Redesigning an antibody against a nuclear transport factor 2 family protein

The target, a nuclear transport factor 2 family protein: MSDFAGVQDVLRKYFDALYTCDVDLLAEVFHPRAIYATADETPPLYRDMPTYFEVVRGRTPPAASADPRRDIIDEIAFAGDNAAAARVRCTLGARDFVDLLTLVREDGRWRIIAKVFQIIEKG

The starting antibody variable domains: VH: EVQLQQSGAELVKPGASVKLSCKASGYTSTYYEMHWVKQRPGRGLEWIGRIFVSSGYAKYNEKFKSKATLTVDKPSSTAYMQLSSLTSEDSAVYYCARLDYYDGSNYFYWGQGTTLTVSS VL: QAVVTQESALTTSPGETVTLTCRSSTGAVTDVHGANWVQEKPDHLFTGLIGGKGNRVPGVPARFSGSLIGNKAALTITGAQTEDEAIYFCALYYNNLRVFGGGTKLTVL

In silico complex, binder last:
């Protein structure tokens, strides 16, 4: 049976971590070897986890002013018991995001191993 | 409109535990935080912690980490705070306050408070 | 742990403008602190006034406004009224935590 609940739990924590800029929670949901990539910046961004976490730590958290959020899990697809892919959307302030996330399960624990995403500016 | 109904006053003995409740009505979204706040006479307000309803992820004021446990029951739209190992210092009015972030309201809706008296 | 400091008491008169302040022990109060203001009236009646973006809660009179002045958050009551006699608390956001000030008792004579 595919572990939709386990992946959904990680994804909900991922959304909360971005909303609060909670790097400790981010570190719980990301694999240490995870990649972060987007071609929607100029130049394109490619980050390892230490770099990504320090960027998040420096942000103004949307949670500070209770900014609106729209967290959507569009789909979760499984490859066997230990690999998953998810398409998710969220709104953080003036930006919308579409994330293509790849997850691995190790020792009963799901973690994001790749975040490749689109950035949509709303104004 | 969102309304928060808190459970009734409690009179308890030192050493006991109590579970306070806060029921949200008038809104069905899970896109909110429930915050808990302690008020003692002459001592202002102390923030205890908050819980994200959708994930159940809670964060606590360090002062209250061993005292309070926050939970939520999504089907009933009810948040709970359990206070353990009660002492007279826990006698206070406790408020829940909902922070809604789905519709951009960006402010707190406050409950009416629950009075807790810890007396031997 | 951050300490949030407010005036303990202020006195004003009907029609006067009064400003309550909210200071952080960690430095200047900025947008990252999402300053919230709440009013307490007798019998523990708490009403939100100002949200974290300086926005007025629906139903709150227009005489209440929130801003950042100097290094502090500020609540300004323009044209105070006798019913504004209350205790006013601010709360600041610090890395997933919130800290309340000690509250300002406003007397309107």
């Amino acid at each position: 049976m595919s572990d939709f609940a386990g992946v959904q739990d990680v994804l909900r924590k991922y959304f909360d971590a971005l909303y609060t800029c909670d790097v400790d929670l981010l570190a719980e949901v990301f694999h240490p070897r995870a990649i972060y990539a987007t071609a929607d910046e100029t130049p394109p961004l490619y980050r390892d986890m230490p770099t990504y976490f320090e960027v998040v730590r420096g942000r103004t958290p949307p949670a500070a002013s209770a900014d609106p959020r729209r967290d959507i899990i569009d789909e979760i697809a499984f490859a066997g018991d230990n690999a998953a892919a998810a398409r998710v959307r969220c709104t953080l302030g003036a930006r919308d995001f579409v994330d293509l996330l790849t997850l691995v399960r190790e020792d009963g624990r799901w973690r994001i191993i790749a975040k490749v995403f689109q950035i949509i500016e709303k104004g | 409109e969102v309304q928060l109904q808190q459970s009734g006053a409690e009179l308890v003995k030192p050493g006991a535990s109590v579970k306070l409740s806060c029921k949200a009505s008038g809104y069905t979204s899970t896109y909110y935080e429930m915050h808990w706040v302690k008020q003692r006479p002459g001592r202002g307000l102390e923030w205890i912690g908050r819980i994200f309803v959708s994930s159940g992820y809670a964060k606590y004021n360090e002062k209250f980490k061993s005292k309070a446990t926050l939970t939520v029951d999504k089907p009933s739209s009810t948040a709970y705070m359990q206070l353990s190992s009660l002492t007279s210092e826990d006698s206070a009015v406790y408020y829940c306050a909902r922070l809604d972030y789905y519709d951009g309201s960006n402010y707190f809706y406050w409950g009416q408070g629950t009075t807790l008296t810890v007396s031997s | 742990q951050a300490v949030v400091t407010q005036e303990s008491a202020l006195t004003t008169s009907p029609g006067e403008t009064v400003t309550l302040t909210c200071r952080s022990s960690t430095g200047a109060v900025t947008d990252v602190h999402g300053a919230n203001w709440v009013q307490e009236k007798p019998d523990h009646l708490f009403t939100g006034l100002i949200g974290g973006k300086g926005n007025r809660v629906p139903g709150v009179p227009a005489r209440f406004s929130g801003s950042l002045i100097g290094n502090k958050a500020a609540l300004t009551i323009t044209g105070a009224q006798t019913e504004d006699e209350a205790i006013y608390f601010c709360a600041l956001y610090y890395n997933n935590l919130r800290v309340f000030g000690g509250g300002t008792k406003l007397t309107v004579l």

The site combines an acid-rich stretch from Arg12 to Glu28 with a segment from Thr60 to Asp71 that includes several small alanines. Binder residues carry H: or L: for the heavy or light chain, numbered sequentially along each; unprefixed residues are the target's. Every structure and outcome here is computed, not measured. Each variant is built on, and compared with, the best design so far, called the baseline.

1. H:Gly104 grazes Pro68, while L:Asn96 packs on Thr20 and hydrogen-bonds to Asp22. Do tyrosine in place of H:Gly104 and threonine in place of L:Asn96 strengthen binding? Prediction: no, it gets much weaker. Tyrosine rests on Pro68, but threonine only touches Asp22. The lost hydrogen bond may matter, though either change could be responsible.

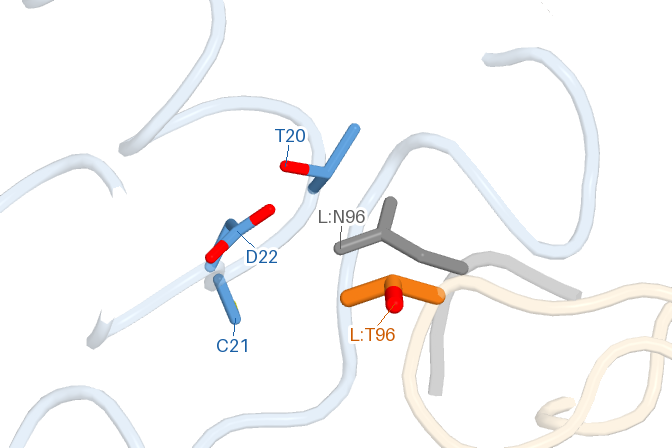
Threonine in place of L:Asn96 near Thr20, Cys21 and Asp22, with the old side chain gray, the new orange and target residues blue. Dashes in these pictures mark polar contacts in a single prediction; a bond that most other predictions lack is treated as absent in the text.

2. H:Phe52 lies against Asp16, Tyr19 and Thr20; L:Gly34 hardly reaches Ala64. Would methionine in place of H:Phe52, with asparagine in place of L:Gly34, be preferred? Prediction: yes, it binds better, and both changes enter the baseline. Methionine keeps Asp16 and Thr20, asparagine hydrogen-bonds to the Ala64 backbone, and H:Ser54 and H:Ser55 gain bonds to Asp16. These may outweigh losses elsewhere, including the salt bridge from L:Lys53 to Asp67, but neither change can be credited alone.

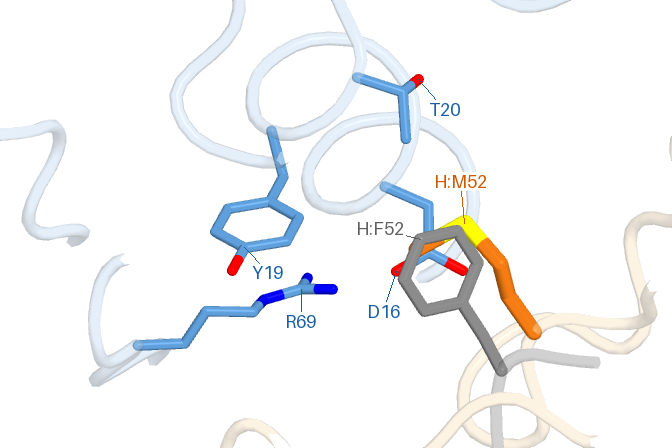
Methionine in place of H:Phe52, with Asp16, Tyr19, Thr20 and Arg69.

3. H:Gly104 now brushes Ala66 and Pro68. Does tyrosine in place of H:Gly104, on its own, improve binding? Prediction: no, it binds worse. The ring finds no lasting contact. Glycine permits backbone shapes that other residues resist, and this loop may need one.

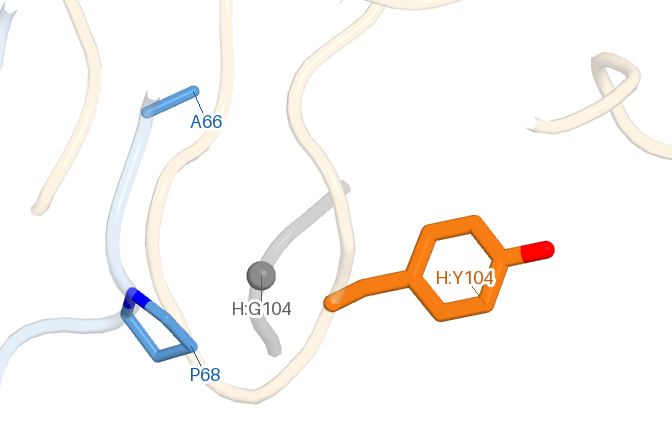
Tyrosine in place of H:Gly104, with Ala66 and Pro68.

4. H:Ser105 skims Ala66, and L:Asn34 touches Ala64 and bonds to its backbone. Are tryptophan in place of H:Ser105 and alanine in place of L:Asn34 a help, a hindrance or neither? Prediction: a hindrance. Tryptophan adds no real contact, and alanine touches Ala64 without bonding. H:Tyr101 also loses a hydrogen bond to Arg69, so the cost may be shared.

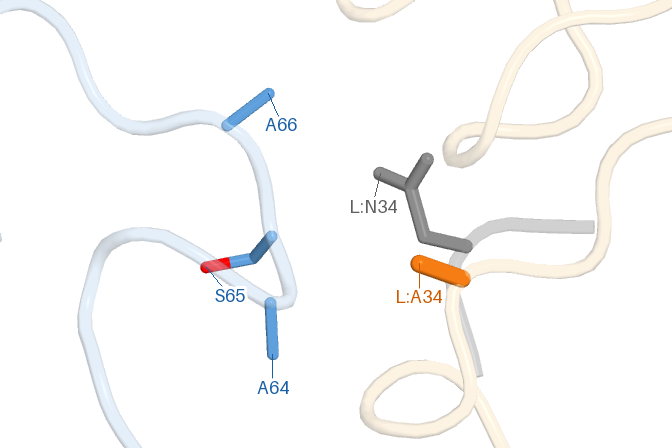
Alanine in place of L:Asn34, with Ala64, Ser65 and Ala66.

5. L:Tyr93 sits against Pro61 and Ala64. Is valine in place of L:Tyr93 positive, negative or null for affinity? Prediction: positive, most likely, and valine joins the baseline. It makes no sustained contact itself. H:Tyr101 gains Ala63, and H:Lys59 and L:Asn96 pack on Asp22, while hydrogen bonds to Arg69 and Asp71 disappear. Removing the ring may let the binder settle differently, but the contacts do not clearly explain the gain.

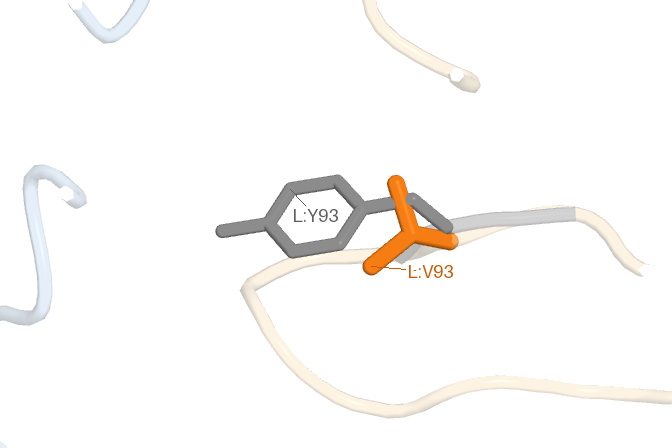
Valine in place of L:Tyr93, with the old binder laid onto the new pose and no target residue close enough to draw.

6. H:Tyr31 leans on Arg69; H:Ser55 nestles against Arg12, Lys13 and Asp16, bonding to Asp16 through side chain and backbone. Could serine in place of H:Tyr31 and threonine in place of H:Ser55 weaken the interaction? Prediction: yes, greatly. No reliable bound arrangement emerges. Threonine's extra methyl may crowd a tight spot, or the missing ring may matter.

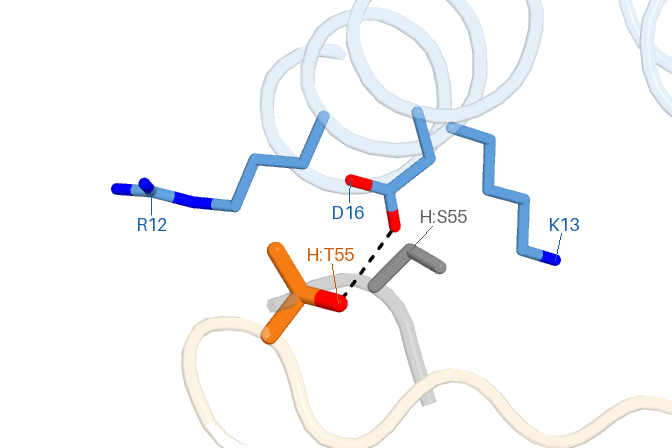
Threonine in place of H:Ser55, with Arg12, Lys13 and Asp16.

7. L:Asn96 now bonds to the Thr20 backbone and touches Asp22. Does threonine in place of L:Asn96, alone, tighten the hold? Prediction: no, it loosens greatly. The model cannot place the binder with confidence. Threonine is polar too, but probably lacks the reach and geometry of asparagine's amide.

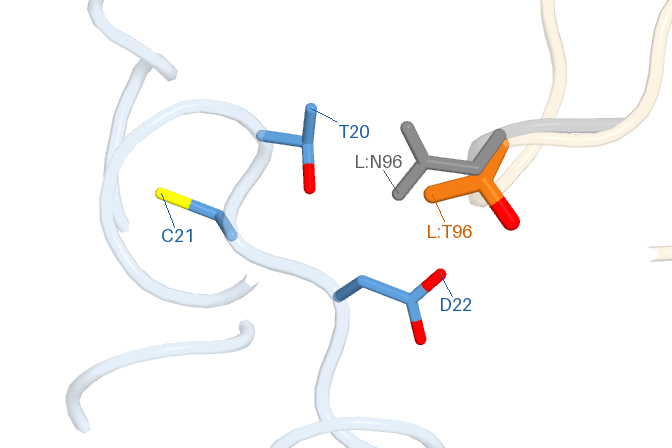
Threonine in place of L:Asn96, with Thr20, Cys21 and Asp22.

8. H:Gly104 lightly touches Ser65 and Ala66. Would aspartate in place of H:Gly104 be preferred? Prediction: no, the baseline binds far better. Aspartate only skims Ser65, Ala66 and Pro68; L:Lys53 gains a bond to the Ser65 backbone, but H:Tyr101 leaves Ala66. As with tyrosine, a side chain here may distort the loop.

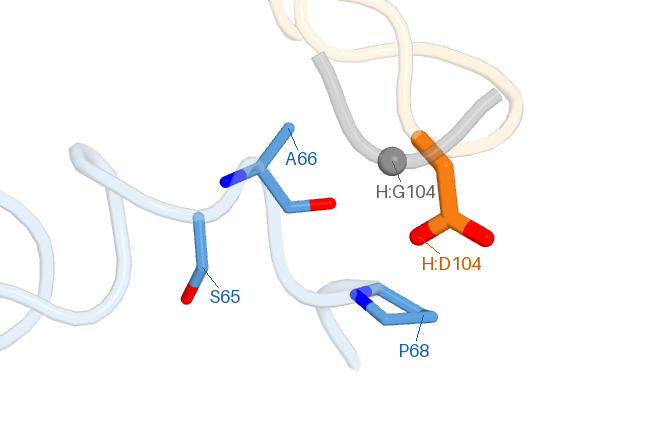
Aspartate in place of H:Gly104, with Ser65, Ala66 and Pro68.

9. H:Tyr57 covers Leu25, and H:Lys59 forms salt bridges with Asp22 and Asp24. Do arginine in place of H:Tyr57 and histidine in place of H:Lys59 improve binding? Prediction: no, it is much worse. The docking becomes uncertain. Histidine, shorter and mostly neutral, is probably a poor substitute beside these acids, and arginine may suit leucine less than a ring does.

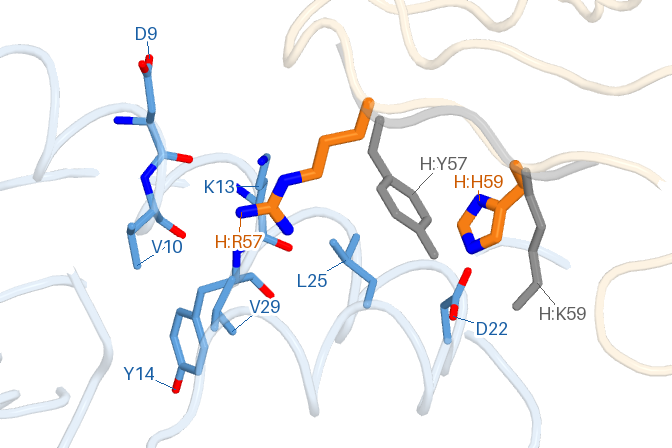
Arginine in place of H:Tyr57 and histidine in place of H:Lys59, laid onto the earlier pose near Lys13, Asp22 and Leu25.

10. H:Tyr101 packs on Tyr19, Ala63 and Ala66, while H:Tyr102 just reaches Ala66. What is your verdict on arginine in place of H:Tyr101 with glutamate in place of H:Tyr102? Prediction: a help, and both are carried forward. Arginine, whose long chain offers a packing surface, keeps the same partners; glutamate has no steady one. H:Asn106 gains a hydrogen bond to the Ala64 backbone, a possible source of the improvement, though the two changes are not separated.

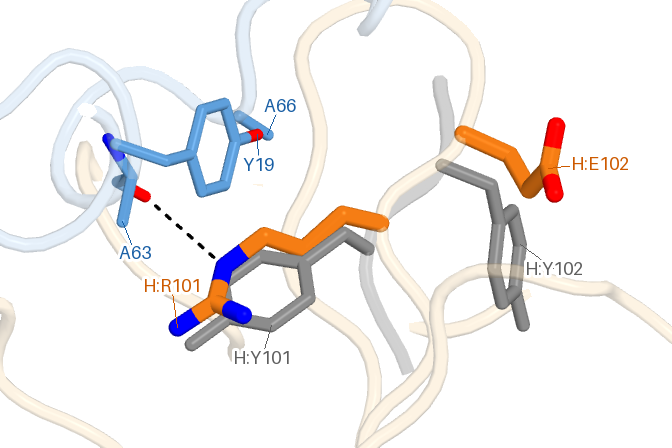
Arginine in place of H:Tyr101 and glutamate in place of H:Tyr102, with Tyr19, Ala63 and Ala66.

11. H:Gly104 still grazes Ser65 and Ala66, and L:Asn96 bonds to the Thr20 backbone. How would you rate alanine in place of H:Gly104 with tyrosine in place of L:Asn96? Prediction: strongly negative for affinity. No dependable complex results. Both the flexible glycine and the bonding amide are gone, and either loss might suffice.

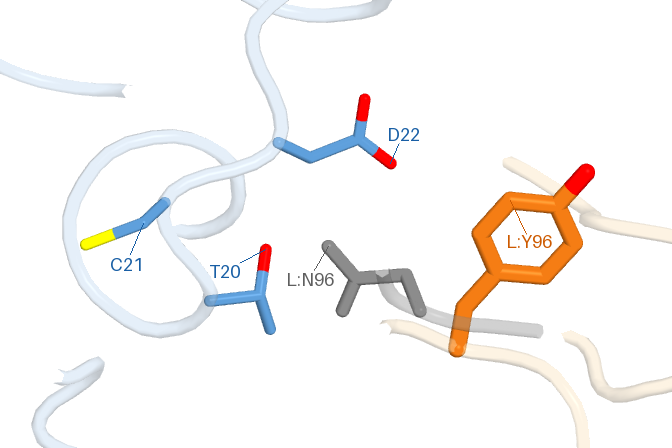
Tyrosine in place of L:Asn96, with Thr20, Cys21 and Asp22.

12. H:Ser55 remains tucked against Arg12 and Lys13 and bonded to Asp16. Could methionine in place of H:Ser55 weaken the interaction? Prediction: yes, severely. The binder's position is unresolved. Methionine lacks the hydroxyl and, like threonine, is larger, suggesting that this spot needs something both small and polar.

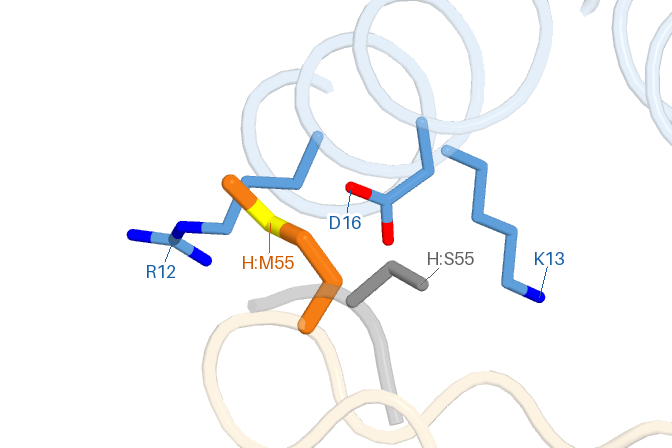
Methionine in place of H:Ser55, laid onto the earlier pose beside Arg12, Lys13 and Asp16.

13. H:Ser54 hydrogen-bonds to Asp16. Does arginine in place of H:Ser54 strengthen binding? Prediction: no, it gets far weaker. Arginine forms no salt bridge with Asp16 and merely brushes the like-charged Arg12. H:Ser55 loses its packing and backbone bond to Asp16, and H:Arg101 leaves Ala66. The long side chain seems to disrupt a close fit.

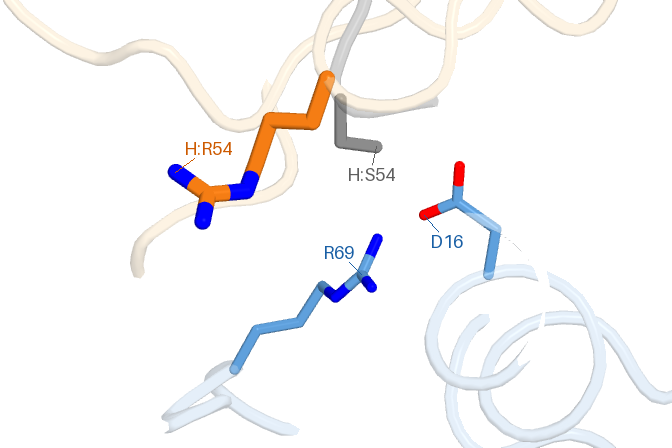
Arginine in place of H:Ser54, with Asp16 and Arg69.

14. H:Arg101 lies on Tyr19, Ala63 and Ala66, and H:Gly104 skims Ser65 and Ala66. Would isoleucine in place of both be preferred? Prediction: no, the baseline binds much better. No trustworthy placement is found. Isoleucine may lack the reach of tyrosine or arginine, but losing the glycine could explain the result alone.

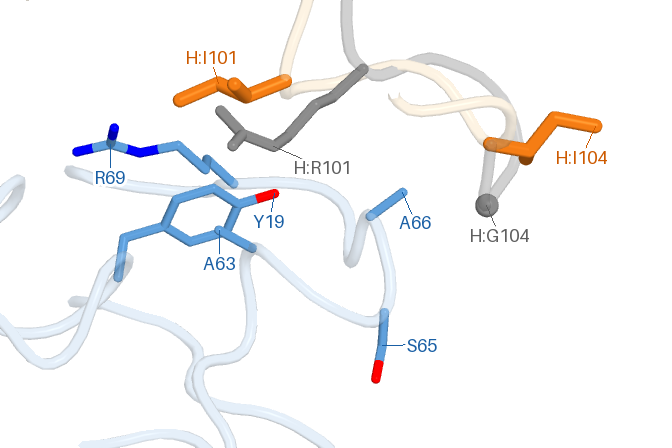
Isoleucine in place of H:Arg101 and H:Gly104, with Tyr19, Ala63, Ser65, Ala66 and Arg69.

15. H:Asn106 and L:Asn34 both hydrogen-bond to the Ala64 backbone. Do proline in place of H:Asn106 and isoleucine in place of L:Asn34 improve binding? Prediction: no, it binds worse. Proline meets Ala66 and isoleucine meets Ala64, but this nonpolar packing apparently does not repay the lost bonds.

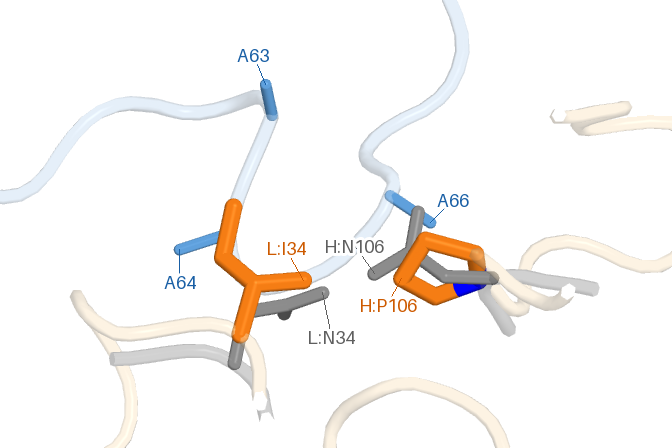
Proline in place of H:Asn106 and isoleucine in place of L:Asn34, with Ala63, Ala64 and Ala66.

16. H:Asn106 holds the Ala64 backbone, and L:Lys53 rests on Ser65. Do phenylalanine in place of H:Asn106 and threonine in place of L:Lys53 help or hinder binding? Prediction: a large hindrance. Phenylalanine packs on Ser65 and Ala66 without the hydrogen bond, and the shorter threonine loses steady contact. Either loss may contribute.

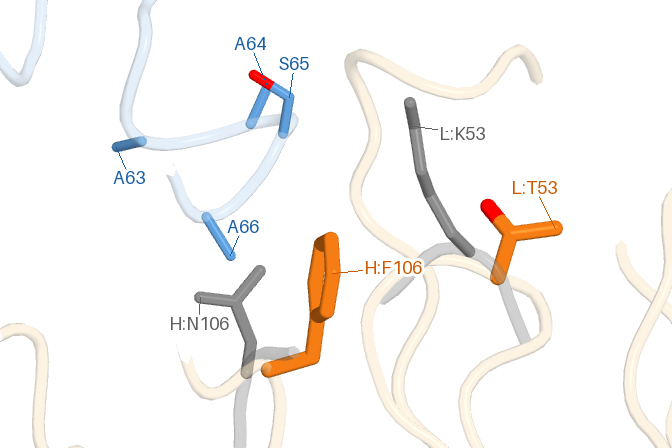
Phenylalanine in place of H:Asn106 and threonine in place of L:Lys53, with Ala63, Ala64, Ser65 and Ala66.

17. H:Met52 spans Asp16 and Thr20, and L:Asn34 bonds to the Ala64 backbone. Are valine in place of H:Met52 and serine in place of L:Asn34 positive, negative or null for affinity? Prediction: strongly negative. The modelled complex is unreliable. Both replacements are shorter and may fall short of their partners.

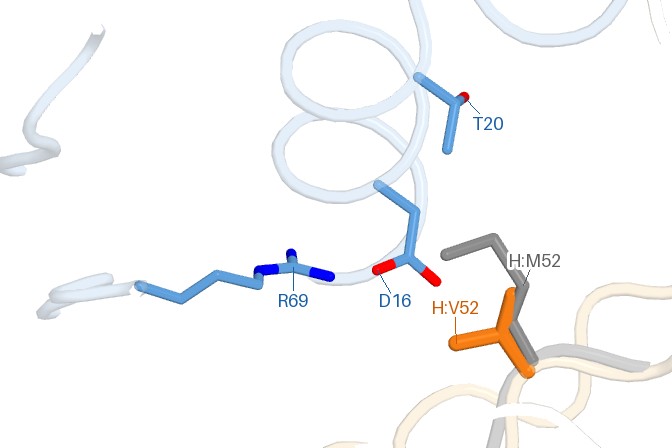
Valine in place of H:Met52, laid onto the earlier pose beside Asp16, Thr20 and Arg69.

The best design is variant 10, carrying H:Met52, H:Arg101, H:Glu102, L:Asn34 and L:Val93. It has a confidently modelled interface and is predicted to bind far better than the start.

Its sequence: VH: EVQLQQSGAELVKPGASVKLSCKASGYTSTYYEMHWVKQRPGRGLEWIGRIMVSSGYAKYNEKFKSKATLTVDKPSSTAYMQLSSLTSEDSAVYYCARLDREDGSNYFYWGQGTTLTVSS VL: QAVVTQESALTTSPGETVTLTCRSSTGAVTDVHNANWVQEKPDHLFTGLIGGKGNRVPGVPARFSGSLIGNKAALTITGAQTEDEAIYFCALVYNNLRVFGGGTKLTVL

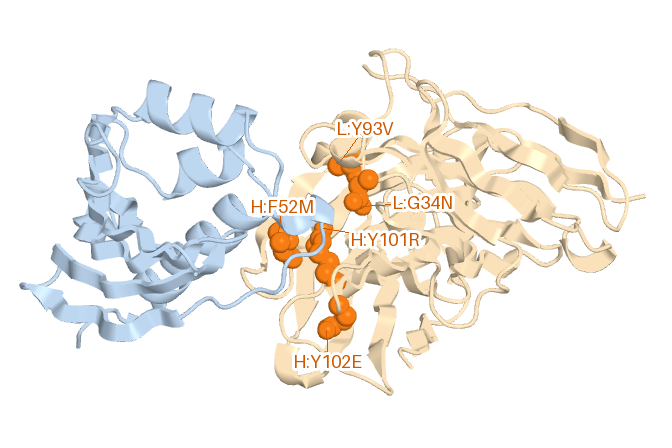
The final complex, target pale blue and binder pale orange, with side chains that differ from the start as orange spheres.

So what does this target want? The predictions favor small hydroxyl side chains at H:54 and H:55 for Asp16, and an asparagine at L:96 for the Thr20 backbone. They also favor glycine at H:104 and valine over tyrosine at L:93, although neither contributes much direct contact.

Other preferences rest on paired changes and are less certain: asparagines at L:34 and H:106 for the Ala64 backbone, lysine at H:59 for Asp22 and Asp24, and tyrosine at H:57 over Leu25. Long side chains appear to suit H:52, across Asp16 and Thr20, and H:101, across Tyr19, Ala63 and Ala66.

The predictions argue against adding bulk beside Asp16, putting a side chain on H:104, or trading hydrogen bonds to the target's backbone for nonpolar packing.